# Designing a minibinder against a bacterial DUF2505 protein

A methionine, flanked in its loop by an isoleucine and a valine, is the most distinctive residue of this site on a bacterial DUF2505 domain-containing protein. Around it lie more nonpolar side chains and two lysines, mostly on helices. Our binder is a helical miniprotein of 77 residues.

Target sequence: MKEVKFDHIFECGIDTYWDKVFFDEAFNHKLFHELLQFSEWKDTVTKTTDEVIERTVVVRPPVGDVPAAVRKVLGDNFGYQEHGRFDRKTKRYHVDVEPNVVKDKTHIHGDIWLERIDDKRSRRLAVFSLEVKIMVVGKLIEDAIAKDMTRSFERGATFTNEWIRDKGIV

Starting binder sequence: SKEERDLKNYKKGLFYLKKLMKKARKGEITKDEDIELKAIVAYAKTIAKENPNHPEIQKLKKDLSALVKEHDKRFPN

Here is the predicted structure of the unmutated complex.
């Protein structure tokens, strides 16, 4: 099992991020399809109440340069679903990941939340737990996932601040 | 050390490959288990390539080659 943590400064308040950025269709399209070059990224909101937003995301990321053992597991059509839940009271987003390969041996989940820095800035925090119960090679796969996730979060953080500035989001 | 970890992982890989081949001979291997088998083979080949002068790893390479040859004969595609 591998734990991965992220900590980035965003140029918006907590409520602004969740209300105007995270779930925005244009933001997510540009981030995932254009910057990160996913061949599929589509969310479907499955529940919206005063207390929660739930969604399912269908994802097909590019498979980059990975060790041969990892490539054998992922195959030619690797993808996954995210099952996400945003708690409106705590402003905390929880996600469970369901891959299309070795699903019964993969346990990936995480949380995203923000902490206030000042009126114009927040700290976006995330923690993910990665467990791949494939004998011998599971750690290689966990490491490959962590590396790709780190690259995506770093590039995504830079883009998010560019988006906030370019759109005049306050 | 890396050499100690590589040998340990190589031996563990061979052990698991033998277990998966036993299931394959019985016609009981699942699609996911065949994916695991192929992934472990790829990893073992990498370990052997990275340790060309390690006597025990190179000796055990014969066992790996035999398992791969049997697998490919039984499951040509």
């Amino acid at each position: 099992m591998k734990e991965v943590k992220f900590d980035h400064i965003f140029e918006c308040g907590i409520d602004t991020y969740w209300d105007k950025v995270f779930f925005d269709e244009a933001f997510n399209h540009k981030l995932f399809h254009e910057l990160l070059q996913f061949s599929e990224w589509k969310d479907t909101v499955t529940k919206t109440t005063d207390e929660v937003i739930e969604r399912t995301v269908v994802v097909r990321p590019p498979v980059g340069d990975v060790p041969a053992a990892v490539r054998k597991v992922l195959g030619d059509n690797f993808g996954y679903q995210e099952h996400g839940r945003f708690d409106r009271k705590t402003k905390r987003y929880h996600v469970d990941v369901e891959p299309n390969v070795v699903k019964d041996k993969t346990h990936i989940h995480g949380d995203i939340w923000l902490e206030r820095i000042d009126d114009k800035r927040s700290r976006r925090l995330a923690v993910f737990s990665l467990e791949v119960k494939i004998m011998v090679v599971g750690k290689l796969i966990e490491d490959a996932i962590a590396k790709d996730m780190t690259r995506s979060f770093e590039r995504g953080a830079t883009f998010t601040n560019e988006w906030i500035r370019d759109k005049g989001i306050v | 050390s890396k050499e100690e970890r590589d040998l340990k992982n190589y031996k563990k890989g061979l052990f698991y490959l033998k277990k998966l081949m036993k299931k394959a001979r019985k016609g009981e291997i699942t699609k996911d288990e065949d994916i695991e088998l192929k992934a472990i083979v790829a990893y073992a080949k990498t370990i052997a390539k990275e340790n060309p002068n390690h006597p025990e790893i190179q000796k055990l390479k014969k066992d790996l080659s035999a398992l791969v040859k049997e697998h490919d004969k039984r499951f040509p595609n």

Every structure and binding outcome here is a computed prediction, and none comes from an experiment.

At the start, the binder's first helix sets K12 and Y16 against the target loop, at V136 and M135 respectively. Its second helix supplies the remaining contacts, including D32 on target V102 and I35 on target V73. In each step, a script makes replacements in the best design so far, and the variant is compared with that design.

## Step 1: E36L and T46D

Binder E36, on the second helix, packs against target I134 and K105 and forms a salt bridge with the lysine. T46, further along, has no steady contact.

The variant is predicted to bind more tightly and becomes the best design so far, so both replacements carry forward. L36 lightly touches target I134, M135 and V137, and D46 grazes target A68. The salt bridge is gone, as is the packing of binder D32 and I35. Leucine may suit the nonpolar loop better than a charge does, but such faint contacts do not really explain the gain.

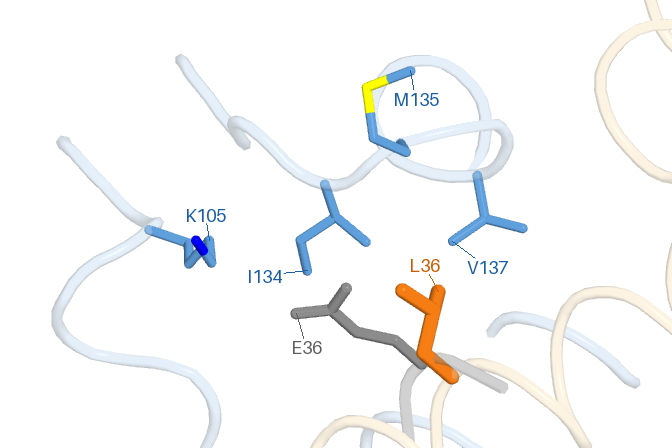
E36L, with the old side chain in gray, the new one in orange, and target K105, I134, M135 and V137 in blue. Throughout, dashed lines are the polar contacts of just the one model drawn; some don't hold up in repeat predictions, and the text doesn't count them.

## Step 2: I40F and A42M

Both positions are on the binder's second helix. I40 rests on target V136, and A42 on target A68 and A69.

Predicted affinity is far lower, and the variant cannot be placed on the target with confidence. An alanine facing two alanines suggests closely spaced helices, which a long methionine could push apart. The phenylalanine may also contribute.

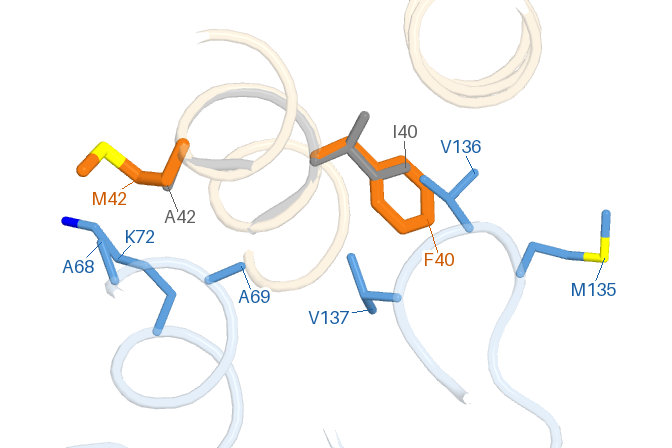
A42M and I40F laid onto the earlier design's pose, near target A68, A69, K72 and M135 to V137.

## Step 3: L36Y and A39P

Binder L36 brushes the target loop, while A39, one helical turn away, packs against target A69.

The calculation strongly disfavors this pair. Y36 packs on target I134, and P39 lies against target K72 and V73, so new contacts alone are no sign of progress. Proline lacks the backbone NH needed for helical hydrogen bonding and may distort the second helix, though its effect cannot be separated from the tyrosine's.

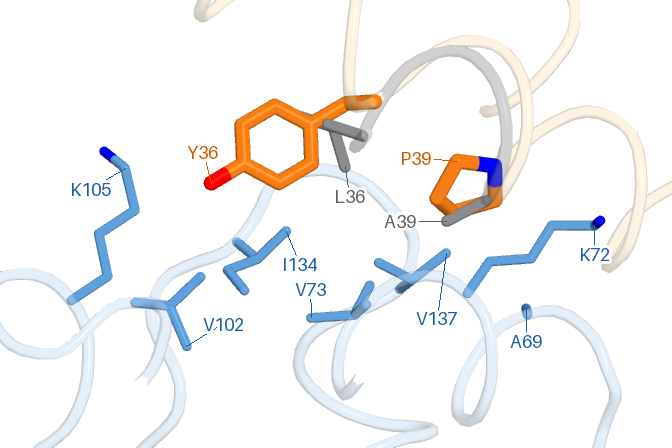
A39P and L36Y, with target residues including A69, K72, V73 and I134.

## Step 4: A39V and Y43F

Binder A39 sits on target A69. Y43, on the next turn, covers target V136, V137 and L140.

This variant is predicted to bind much more weakly, and no reliable complex emerges. Although both replacements look conservative, valine adds a branch beside the backbone where space may be short, and phenylalanine removes a hydroxyl. No hydrogen bond is seen for that hydroxyl, so the contacts give it no clear role.

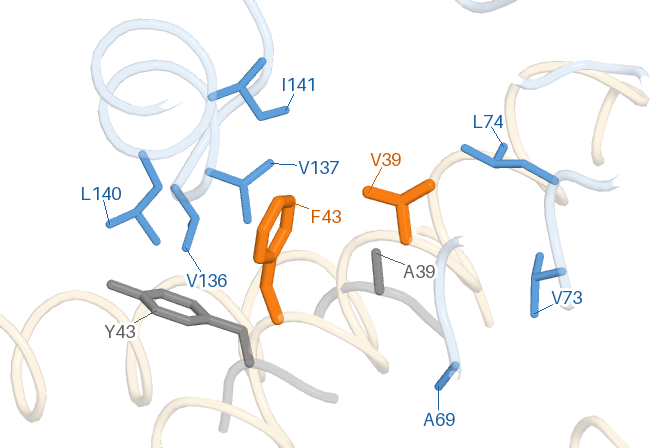
Y43F and A39V, with target residues including A69, V73, V136, V137 and L140.

## Step 5: G13R and I35S

G13, on the binder's first helix, just reaches target V136. I35, on the second, lightly touches target K72 and V73.

Predicted affinity falls sharply, leaving no trustworthy pose to inspect. Arginine may be too large and too charged for a spot beside a valine, and serine gives up nonpolar surface near V73. Either could be responsible.

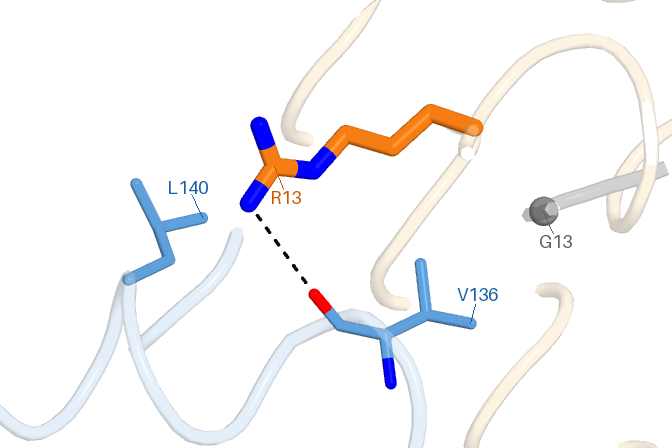
G13R, with target V136 and L140.

## Step 6: Y43V and D46S

Binder Y43 lies across target V136, V137 and L140, whereas D46 only skims target A68.

The pair is heavily disfavored by the calculation, which finds no convincing arrangement of the two proteins. Valine is hydrophobic but probably too short to cover the patch that the ring spans. With more contact at stake, position 43 is the likelier cause.

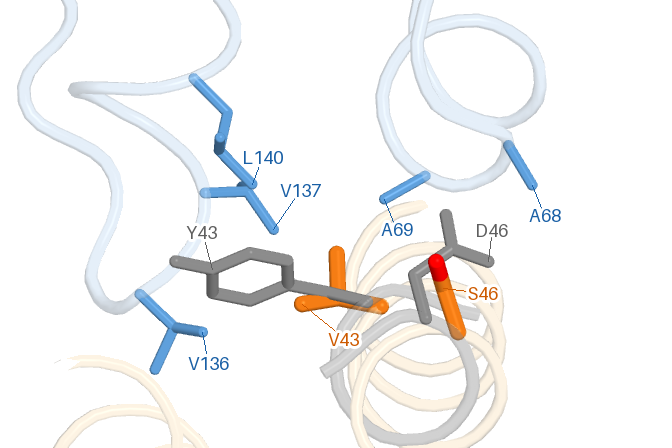
Y43V and D46S, with target A68, A69, V136, V137 and L140.

## Step 7: L36N and K38Y

Binder L36 makes light contact with target I134, M135 and V137. K38, also on the second helix, grazes target K72.

Predicted affinity is about the same, and the best design so far stays in place. N36 packs on target I134 and M135 and hydrogen-bonds to the M135 backbone. Y38 only grazes K72, and binder I35 regains its packing on target V73. Position 36 apparently need not be hydrophobic, perhaps because a neutral amide can use the loop's backbone instead.

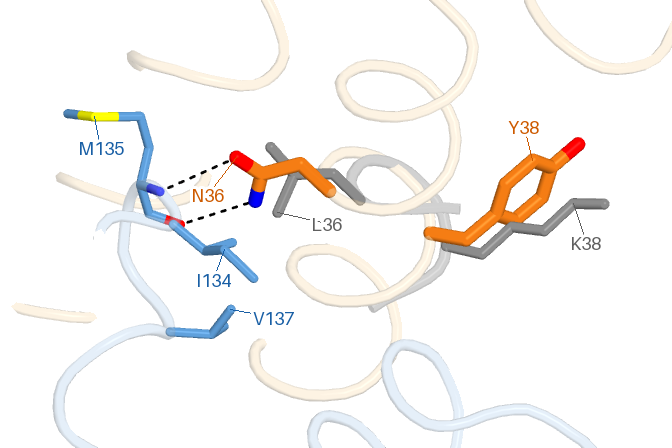
L36N and K38Y, with target I134, M135 and V137.

## Step 8: L36K and A39R

These replacements put positive charges where binder L36 borders the target loop and A39 meets target A69.

Binding is predicted to be far weaker, with no dependable pose. Arginine probably cannot fit the space that alanine occupies. Repulsion from target K72 and K105 could add to the cost.

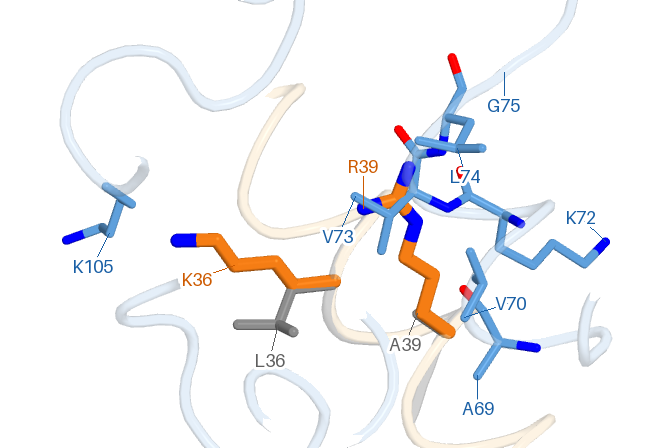
A39R and L36K laid onto the earlier design's pose, near target residues including A69, K72, V73 and K105.

## Step 9: K12M and I35F

K12, on the binder's first helix, lightly touches target V136. I35 does the same with target K72 and V73.

The calculation disfavors the variant by a wide margin. M12 only brushes target M135 and V136, while F35 packs on different target residues, N77 and V101. Binder A39 and A42 lose their packing on target A69 and A68. One plausible reading is that the ring shifts the second helix away from those alanines.

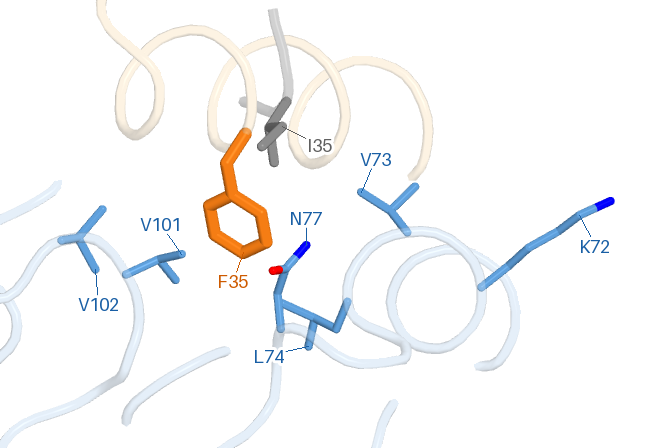
I35F, with target residues including K72, V73, N77 and V101.

## Step 10: K38R and Y43S

Binder K38 has only a glancing contact with target K72, while Y43 packs on the target's V136, V137 and L140.

Predicted affinity is much lower, and the binder's placement becomes uncertain. Arginine preserves the charge at a peripheral position, so suspicion falls on the serine, which would leave the nonpolar patch uncovered. Every variant lacking Y43 has fared badly, although each carries a second replacement.

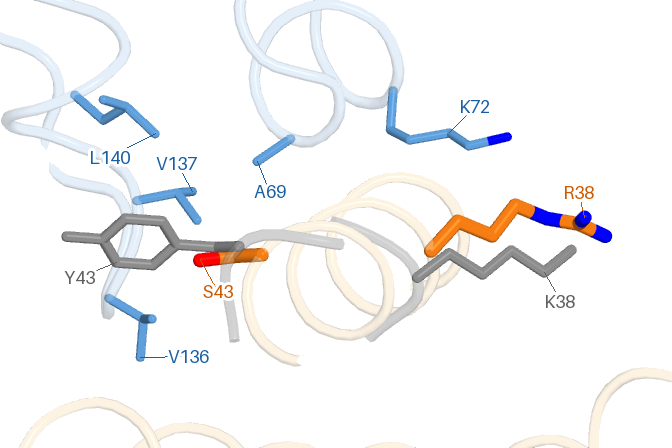
Y43S and K38R, with target A69, K72, V136, V137 and L140.

## Step 11: K38M and A39K

Of these neighbors in the binder, K38 skims target K72 and A39 packs on target A69.

The variant is predicted to bind far more weakly and yields no credible complex. Position 38 accepted tyrosine in step 7, which points toward position 39. Like the other larger residues tried there, lysine may crowd the target helix.

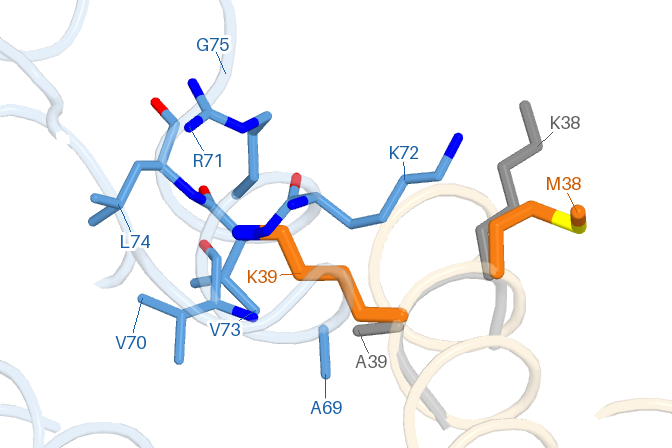
A39K and K38M laid onto the earlier design's pose, near target A69 to G75.

## Step 12: D32E and I40Y

D32, early in the binder's second helix, currently has no steady contact. I40 packs on target V136.

This pair is favored by the calculation, and both replacements join the best design so far. E32 packs on target V102. Y40 packs on target M135 and V137 and hydrogen-bonds to the M135 backbone. Meanwhile, binder A42 loses its packing on target A69, and Y43 on target V137.

Glutamate's extra carbon probably supplies reach, while tyrosine offers the loop both a nonpolar ring and a polar tip. Phenylalanine, tried here in step 2, lacks that tip, but it came with A42M, so the comparison does not isolate the hydroxyl.

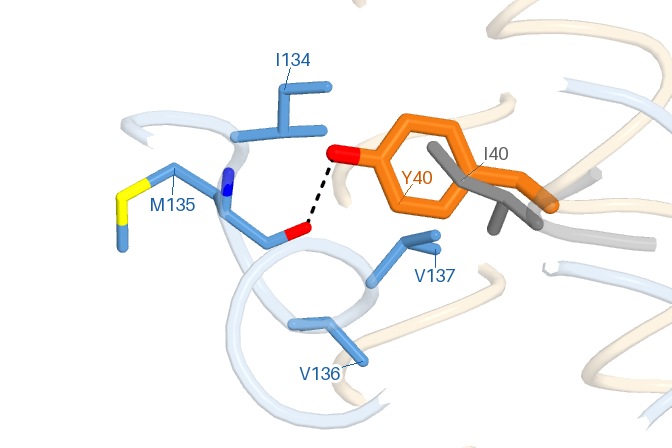
I40Y, with target I134, M135, V136 and V137.

## Step 13: G13A and A44M

Neither G13, on the binder's first helix, nor A44, on its second, has a steady target contact in the current design.

Predicted affinity is higher, and this variant becomes the best design so far. A13 just touches target V136, and M44 makes no steady contact. Binder I35 gains packing on target V73, while Y16 loses packing on target V136. The contacts explain little. Alanine may help by stabilizing the helix relative to glycine without arginine's bulk, and methionine may act within the binder.

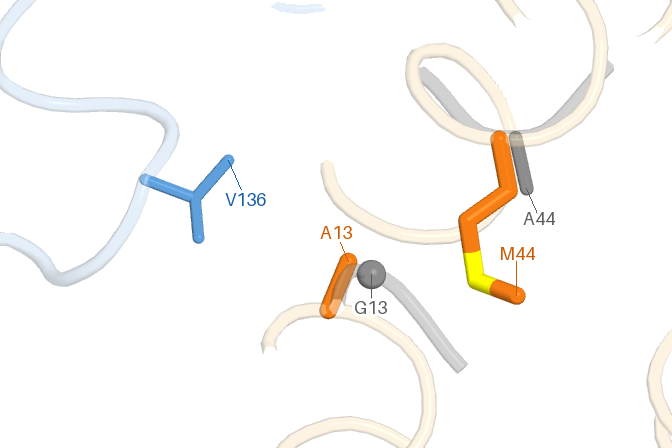
G13A and A44M, with target V136.

## Step 14: A42I and D46R

Binder A42 packs on target A68, which D46 also touches lightly.

The calculation strongly disfavors these replacements and settles on no reliable pose. As in step 2, enlarging position 42 may hold the helices apart. The larger, oppositely charged residue at 46 could matter too.

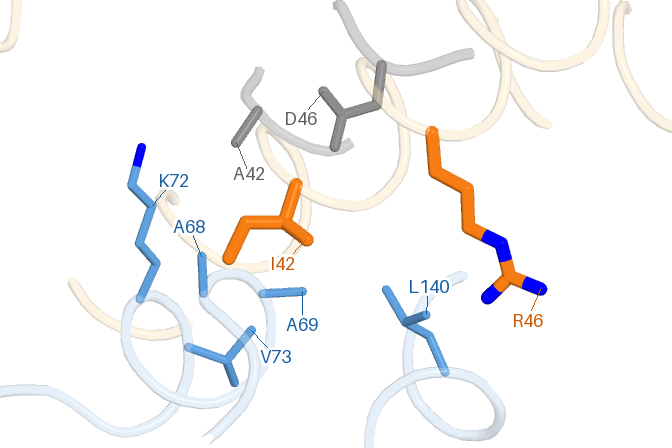
A42I and D46R, with target A68, A69, K72, V73 and L140.

## Step 15: E32A and A39N

In the current design, binder E32 packs on target V102 and forms a salt bridge with target K105. A39 still rests on target A69.

Much weaker binding is predicted, without a well-defined complex. Alanine cannot make the salt bridge, and asparagine brings a larger, polar group into a seemingly tight, nonpolar spot. Both may contribute.

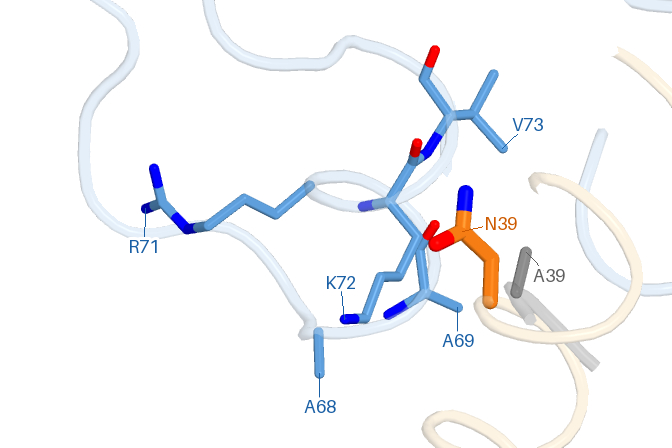
A39N laid onto the earlier design's pose, near target A68, A69, R71, K72 and V73.

## The final design

The best design overall is that of step 13, carrying G13A, D32E, E36L, I40Y, A44M and T46D. It is predicted to bind far more tightly than the starting binder, and its interface is modelled with confidence.

Final binder sequence: SKEERDLKNYKKALFYLKKLMKKARKGEITKEEDILLKAYVAYMKDIAKENPNHPEIQKLKKDLSALVKEHDKRFPN

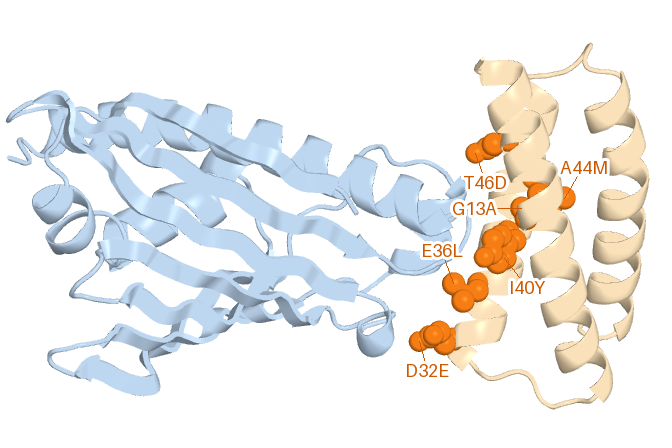
The final complex, with the target in pale blue, the binder in pale orange, and side chains that differ from the start as orange spheres.

## What this target wants from a binder

The predictions favor a binder that covers the target's nonpolar loop from both helices. From the first, N9 and K12 pack on target V136, and Y16 on target M135. From the second, Y40 combines packing with a hydrogen bond to the M135 backbone, and Y43 covers target V136 and L140. Binder position 36, beside target I134, suits a medium-sized, uncharged residue such as leucine or asparagine.

Opposite target A69 and A68, the predictions favor alanine at binder positions 39 and 42. They also favor keeping isoleucine at 35 against target V73, and glutamate at 32, which reaches target V102 and K105.

The changes to avoid are proline or added bulk at 39, larger residues at 42, loss of the tyrosine at 43, and probably a large charged residue at 13 or a ring or serine at 35. Since all replacements come in pairs, these preferences are inferred from patterns across the steps.